Refining an antibody Fv against RNAP delta factor

The target is bacterial RNAP delta factor, with the sequence: MKYLLFINFNSGLMHNRGYKTLRDVIESIKQLIDDEGLNVKKEKLLNICELKKHLNSQDDYFGQLSNGTWFHIQPQDVFKVIK

The starting antibody Fv, numbered sequentially along each chain, is: VH: EVQLVESGGGLVQPGGSLRLSCAASGFTISDAIIHWVRQSPGKGLEWVARIGPYSGRTRYADSVKGRFTISADTSKNTAYLQMNSLRAEDTAIYYCSRRPIPGGTYMDYWGQGTLVTVSS VL: DIQMTQSPILLSASVGDRVTITCRASQDAGYFVAWYQQRTNGSPRLLIYSTDDLESGVPSRFSGSRSGTDFTLTISSLQPEDIADYYCQQNFLLPITFGAGTKVEIK

Backbone model:
């Protein structure tokens, strides 16, 4: 696994999952947007190229969906810190 | 309730050292990204350094690499900026600011600033 | 590095005017642009984050927008308390960079 995706749902439930590719991470977030009935155009998602550039520079990415759900993408070497 | 309070600024000669403190309240400092940003009349706002959450990974502006060290003490809920080999161009008001987690890529709270003057 | 070219440097307008401040990023900055207000002797105060999201407690006369690499802060009806310096900031790529600032005055 090269990426960890943390999701904190607006209900307070937390979920994390490892992925091999950024494409799979993005598709998982898009599925969440669809399942929650959110407007994709309003969610300000980065494309794969932009997200890779951001992660390489900033180490991680935090996003928030319009319903208050937030997500956190960490490359595997960053998430080794346990909280 | 979130507050950041800088201290430790003052007058120092070129080549000298100072340590700035950023005391945080209303949140746990290890759960956020803390930045130091400085402001001078000639250069405006200039990012200096950041310390990340959890493992405390650090990043620096090229102008301060090797001279400045950002750190944090979670037991005191305080971040620090150790400034060595100070130069006249380091003269500025130094702010600490917070990037929240969870949250965007913005600085939602800033301290009041502390003045550092580097002059012979 | 991403340079943020802010214009104008000085803006003089009357109370009630619609004013706009522009920042151009030298390369793609995504949505990662924020706008700050700084009053005399004050610290920067977040107004707009993520291009167009209004920070809590900020009046609705402030808004943000994006066209490609051009980012705009708009004050729909300028008020006397809006006299301040305004800065854009990108945090898409390190180093974080700020615009040079816009001083807003009332005529």

Every structure and outcome here reflects how a computer prediction sees the interface, and none comes from a laboratory measurement.

We begin by changing light-chain aspartate 52 to glutamine, a mutation that is predicted to be deleterious. Asp52 sits in CDR-L2 and forms a salt bridge with the target's Lys44. Glutamine is longer and uncharged, which may weaken that pairing in this design. The variant has no reliable placement on the target, though, so we cannot say what Gln52 does.

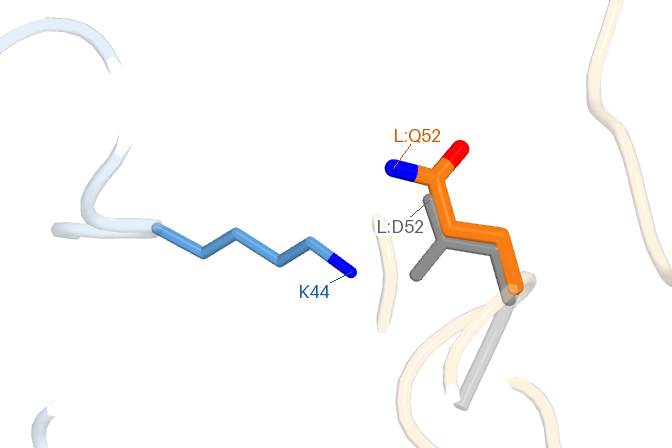
Light-chain aspartate 52 to glutamine beside target Lys44, with the old side chain in gray, the new one in orange and the target in blue. These views use one predicted model apiece and draw its polar contacts as dashes; a bond that most other predictions lack is treated as absent in the text.

Back on the starting design, we take light-chain leucine 94 to serine. The prediction is strongly deleterious. In CDR-L3, Leu94 hydrogen-bonds through its backbone to target Ser57 and rests against Gln58. Serine has the same backbone groups, yet the binding mode becomes uncertain, which suggests that the leucine's nonpolar bulk helps seat this loop.

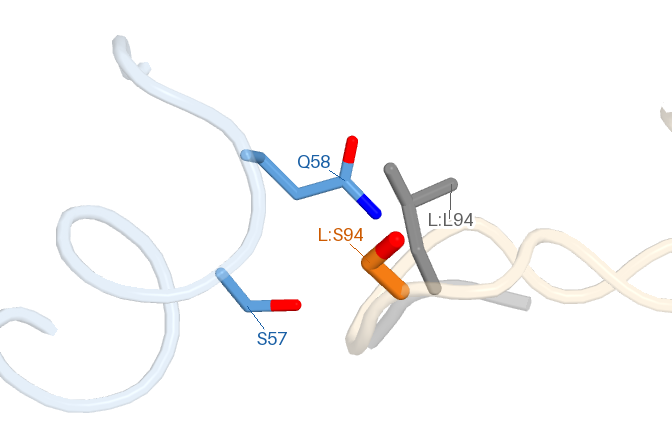
Light-chain leucine 94 to serine, with target Ser57 and Gln58.

Next is light-chain aspartate 28 to histidine, in CDR-L1, and it is predicted to be neutral. Asp28 puts a negative charge near another, the target's Glu50. Histidine removes that pairing, lying against Glu50 and hydrogen-bonding to it, while heavy-chain Arg57 trades its packing against target Asp59 for Val78. The local chemistry looks better, but brings no overall gain, so we keep the aspartate.

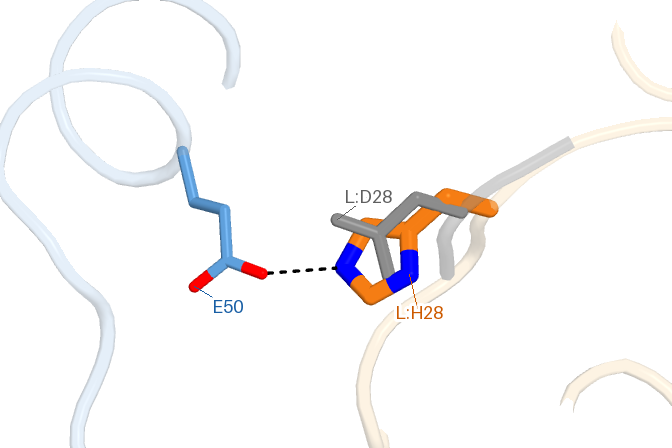
Light-chain aspartate 28 to histidine, with target Glu50.

Changing light-chain leucine 94 to lysine is predicted to be strongly deleterious. Lysine offers a long carbon chain where leucine meets target Gln58, but it is flexible and ends in a charge, and no dependable complex emerges. Taken with serine, this suggests that the position favors a branched, nonpolar side chain.

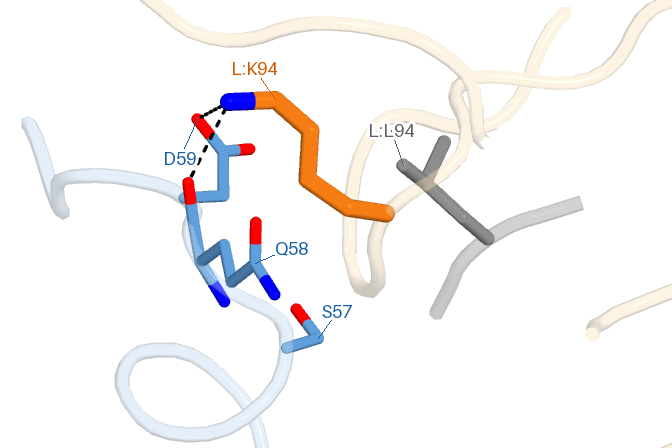
Light-chain leucine 94 to lysine, with target Ser57, Gln58 and Asp59.

One residue along, we change light-chain leucine 93 to arginine, and the predicted effect is strongly deleterious. Leu93 lies against Lys53 and Ser57 on a target helix. Arginine would bring a long, positively charged group close to that lysine, in place of a compact nonpolar one. That could be a poor match, but the variant's position is too uncertain to tell.

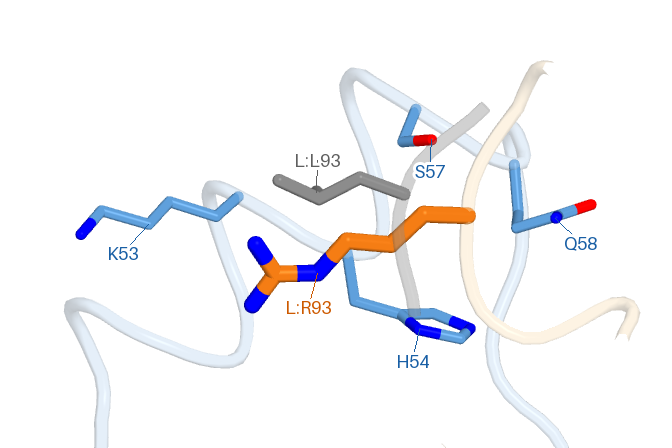
Light-chain leucine 93 to arginine, with target Lys53, His54, Ser57 and Gln58.

In CDR-L1, light-chain tyrosine 31 to threonine is predicted to be deleterious. The tyrosine leans on target Lys44, and aromatic rings make good partners for the carbon chain of a lysine. Threonine is much shorter and probably cannot cover the same surface, although we have no trustworthy arrangement in which to check.

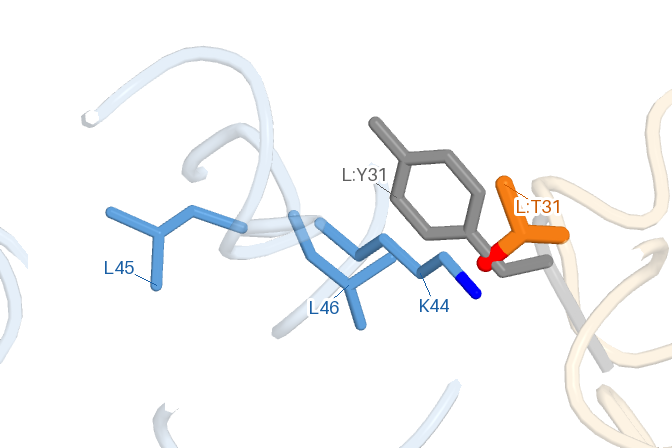
Light-chain tyrosine 31 to threonine, overlaid on the earlier design's pose, with target Lys44, Leu45 and Leu46.

Now we try light-chain leucine 93 to asparagine. This mutation is predicted to be strongly deleterious, and it leaves the docking unresolved. Asparagine is close to leucine in size and has no charge, so bulk or repulsion from target Lys53 cannot account for both results here. The likelier common cause is loss of the nonpolar contact with Lys53 and Ser57.

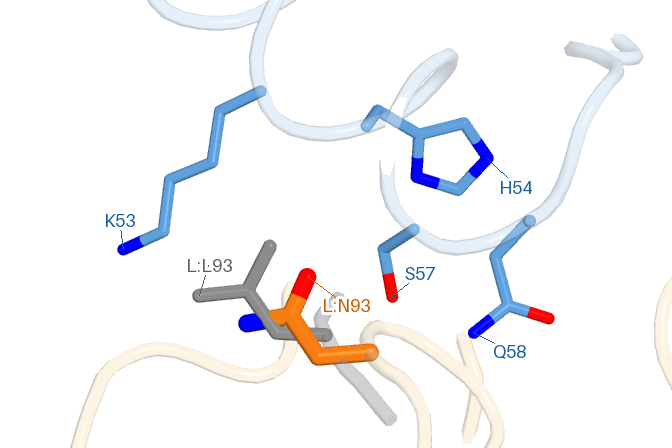
Light-chain leucine 93 to asparagine, with target Lys53, His54, Ser57 and Gln58.

With light-chain aspartate 52 to glutamate, the prediction is deleterious. Glutamate keeps the charge that pairs with target Lys44 and adds just one methylene group, yet the complex is no longer placed with confidence. Charge alone is evidently not enough to preserve the starting arrangement, and the contacts offer no further explanation.

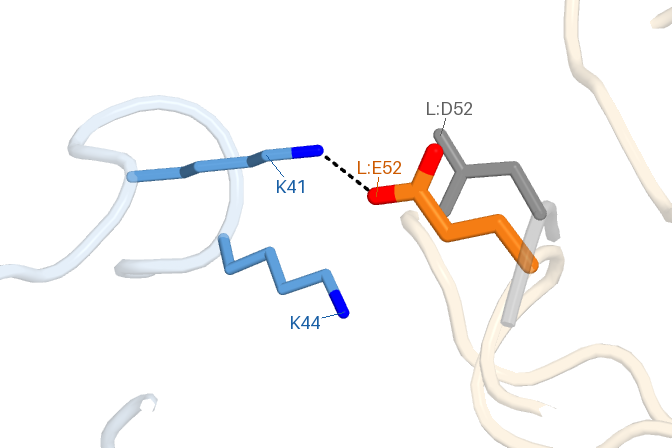
Light-chain aspartate 52 to glutamate, with target Lys41 and Lys44.

The next step, light-chain phenylalanine 32 to threonine, is predicted to be deleterious. This CDR-L1 ring nestles among the target's Leu46, His54 and Tyr61, a largely nonpolar and aromatic patch. The variant has no clear binding mode, but a small, polar threonine would presumably leave much of that patch uncovered.

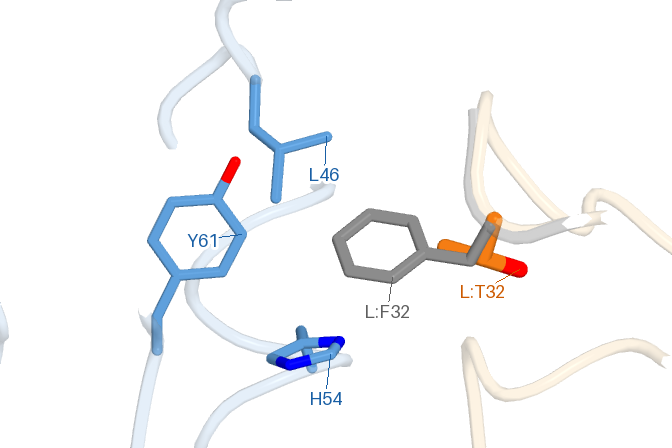
Light-chain phenylalanine 32 to threonine, with target Leu46, His54 and Tyr61.

Nearby, we change light-chain glycine 30 to alanine, which is predicted to be strongly beneficial. Gly30 has no consistent contact with the target, and the alanine only grazes Leu46 and Glu50. Elsewhere, heavy-chain Arg50 stops packing against target Gln58. So little new contact hardly explains so large a gain. Alanine restricts the backbone more than glycine does, so it may steady the loop that carries Tyr31 and Phe32. This becomes the best design so far, and we build on it.

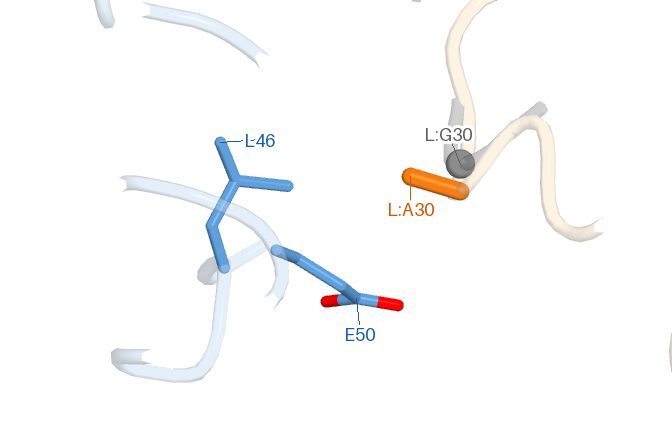
Light-chain glycine 30 to alanine, with target Leu46 and Glu50.

On that background, light-chain tyrosine 31 to methionine is predicted to be deleterious. The tyrosine now lies against target Lys44 and Leu46, and hydrogen-bonds to the Lys44 backbone and to Tyr61. Methionine retains only the packing against Lys44. Like threonine, it lacks a broad ring with a hydroxyl at the far end, and that combination seems to be what suits this site.

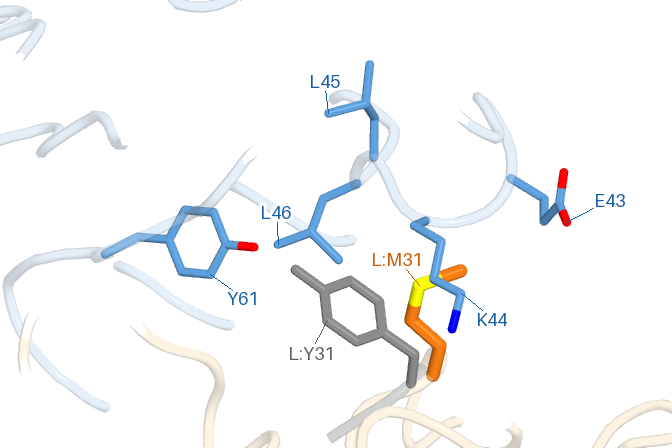
Light-chain tyrosine 31 to methionine, with target Glu43, Lys44, Leu45, Leu46 and Tyr61.

For light-chain aspartate 28 to tryptophan, the predicted effect is neutral. The aspartate touches target Glu50 despite their like charges, and tryptophan keeps that contact while adding a hydrogen bond. Meanwhile, light-chain Tyr31 loses its bond to the backbone of target Lys44. As with histidine, relieving the apparent repulsion yields no net gain, and Asp28 stays.

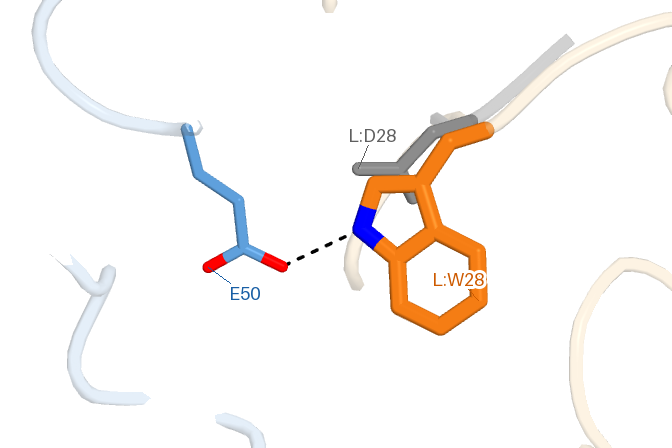
Light-chain aspartate 28 to tryptophan, with target Glu50.

We move to CDR-H2 and change heavy-chain serine 55 to asparagine. This is predicted to be beneficial. Neither residue holds a lasting contact with the target, so the contacts do not explain the gain. Asparagine often suits tight turns, and an effect on loop shape is one possibility. Asn55 joins light-chain Ala30 in the best design so far.

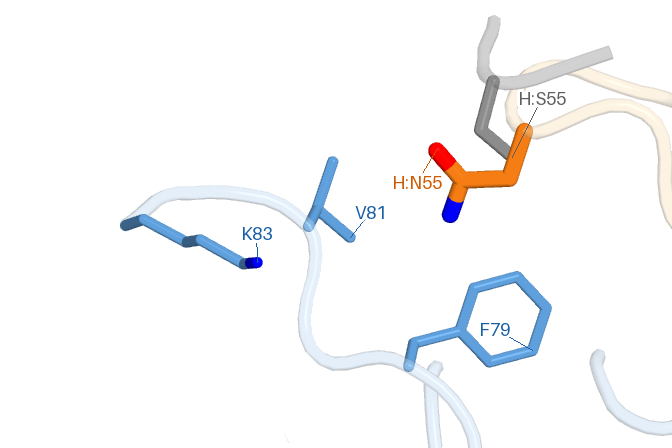
Heavy-chain serine 55 to asparagine, with target Phe79, Val81 and Lys83.

In the same loop, heavy-chain proline 53 to alanine comes out neutral in the prediction. Pro53 touches target Phe62 in the best design so far. Alanine gives that up, while the neighboring heavy-chain Tyr54 gains a hydrogen bond to target Asp60. The two changes may offset each other, and we leave the proline in place.

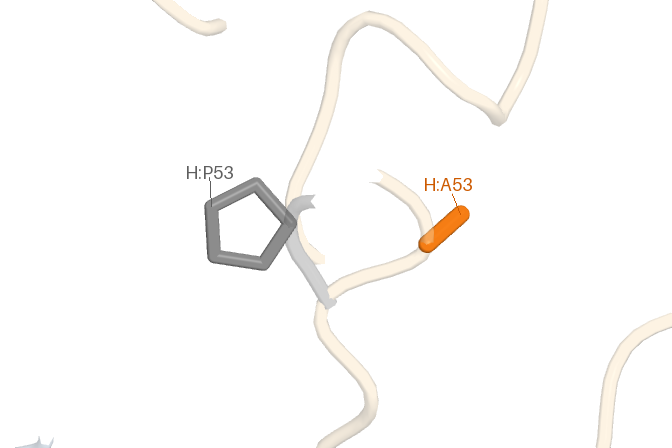
Heavy-chain proline 53 to alanine, with the old binder overlaid on the new pose and no target residue near enough to draw.

We revisit light-chain aspartate 52 to glutamate, and this time it is predicted to be neutral. Glutamate preserves the salt bridge with target Lys44 and also lies against that residue. The same mutation is deleterious in the starting design, so its effect depends on the background. Perhaps light-chain Ala30 and heavy-chain Asn55 make the interface more tolerant. With nothing gained, the glutamate is not carried forward.

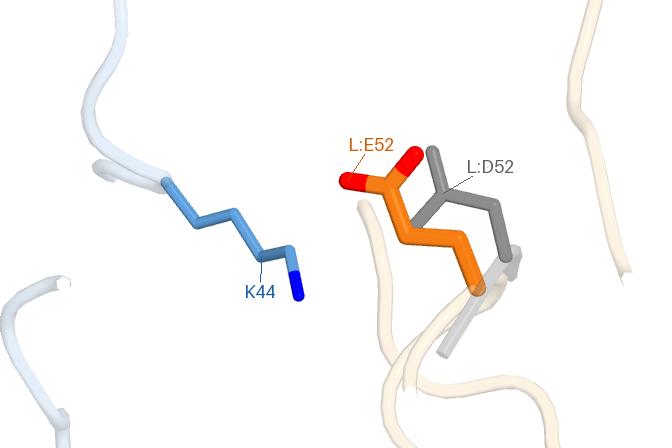
Light-chain aspartate 52 to glutamate, with target Lys44.

In CDR-H3, heavy-chain isoleucine 101 to phenylalanine is predicted to be neutral. Both side chains rest on target Phe62, and in the variant heavy-chain Pro102 reaches it too. This strand residue appears to accept either an aliphatic or an aromatic partner, so the best design so far is unchanged.

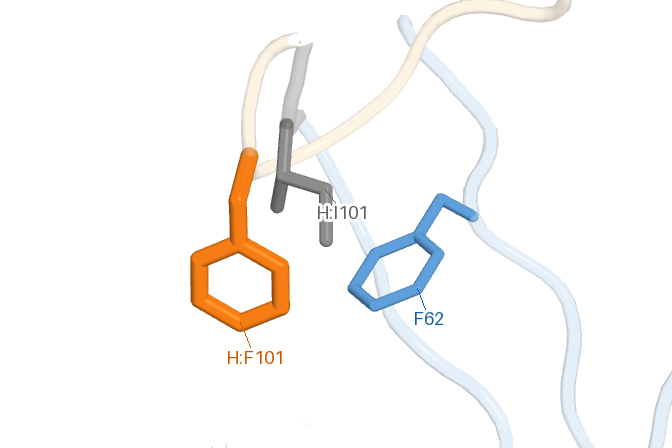
Heavy-chain isoleucine 101 to phenylalanine, with target Phe62.

Now we make two mutations together, light-chain phenylalanine 32 to tyrosine and light-chain phenylalanine 92 to tyrosine. The pair is predicted to be strongly deleterious. Tyr32 keeps the old contacts with target Leu46, His54 and Tyr61, reaches Glu43, and hydrogen-bonds to Glu43 and Tyr61. Tyr92, in CDR-L3, still lies against target Glu50 and His54 and keeps its backbone bonds to His54 and Gln58. It gains a bond to the Glu50 backbone but loses touch with Leu46.

Around them, light-chain Tyr31 loses its contact with target Leu46 and its bond to Tyr61, and light-chain Asp28 no longer rests against Glu50. The added hydroxyls may disturb a snug cluster around Leu46, at a cost the new hydrogen bonds do not repay. We cannot assign the loss to either mutation alone, and we keep neither.

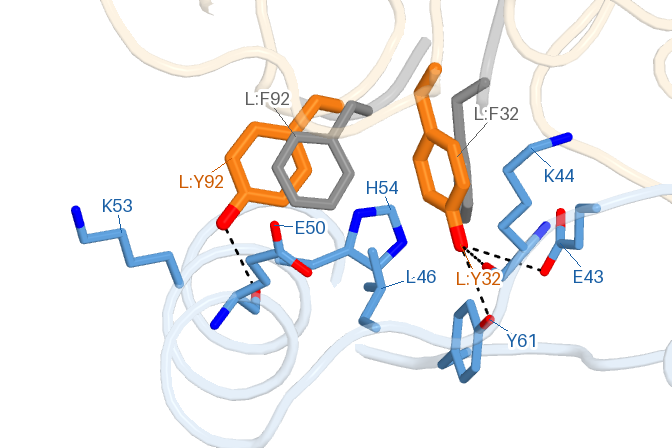
Light-chain phenylalanine 32 to tyrosine and phenylalanine 92 to tyrosine, with target Glu43, Leu46, Glu50, His54 and Tyr61 among the residues drawn.

Another paired step combines heavy-chain threonine 105 to tyrosine with light-chain aspartate 52 to serine, and the prediction is beneficial. Thr105, in CDR-H3, has no regular contact with the target. Tyrosine reaches across to lie against His54, Tyr61 and Phe62, hydrogen-bonding to His54 and to the Phe62 backbone. Heavy-chain Pro102 also comes into contact with Phe62. Ser52, for its part, exchanges the salt bridge with target Lys44 for a hydrogen bond.

The tyrosine's new aromatic contacts are a plausible source of the gain, but neither mutation is tested alone. We do learn that this design can do without a charge at light-chain position 52, perhaps because light-chain Asp53 still pairs with target Lys44. Both mutations are carried forward.

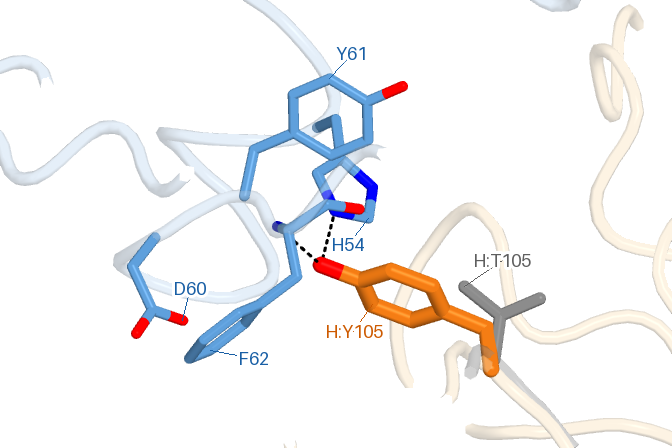
Heavy-chain threonine 105 to tyrosine, with target His54, Asp60, Tyr61 and Phe62.

That gives us the best design overall, with light-chain Ala30 and Ser52 and heavy-chain Asn55 and Tyr105. It is predicted to be a large improvement on the start, with a confidently modelled interface. Its sequence is: VH: EVQLVESGGGLVQPGGSLRLSCAASGFTISDAIIHWVRQSPGKGLEWVARIGPYNGRTRYADSVKGRFTISADTSKNTAYLQMNSLRAEDTAIYYCSRRPIPGGYYMDYWGQGTLVTVSS VL: DIQMTQSPILLSASVGDRVTITCRASQDAAYFVAWYQQRTNGSPRLLIYSTSDLESGVPSRFSGSRSGTDFTLTISSLQPEDIADYYCQQNFLLPITFGAGTKVEIK

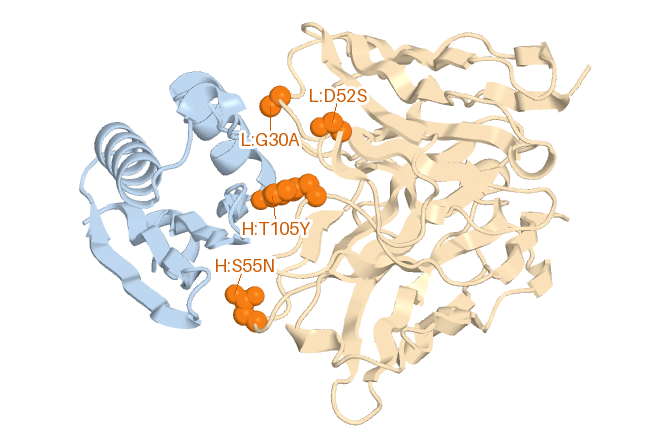
The whole final complex, with the target in pale blue, the binder in pale orange and the side chains that differ from the start as orange spheres.

So what does this target want from a binder? The predictions favor aromatic side chains over its Leu46, His54 and Tyr61, supplied by light-chain Tyr31, Phe32 and Phe92 and joined by heavy-chain Tyr105. Along target Lys53, Ser57 and Gln58, they favor nonpolar leucines at light-chain positions 93 and 94. Target Phe62 takes a hydrophobic partner at heavy-chain position 101, with Pro102 beside it also covering target Trp70.

Polar contacts complete the modelled interface. Light-chain Ser50, Ser52 and Asp53 engage target Lys44, light-chain Asn91 and heavy-chain Arg50 hydrogen-bond to target Gln58, and heavy-chain Arg59 pairs with target Asp59. Of these binder positions, only light-chain 52 is varied, and its tolerance depends on the background. The predictions also favor light-chain Ala30 and heavy-chain Asn55, possibly for the shape they give their loops.

The predictions argue against polar or charged replacements for the two leucines, against removing the rings at light-chain positions 31 and 32, and against adding hydroxyls at light-chain positions 32 and 92 together. Giving target Glu50 a hydrogen-bond partner at light-chain position 28 earns nothing. On this surface, extra hydrogen bonds seem worth having only when the packing around them is preserved.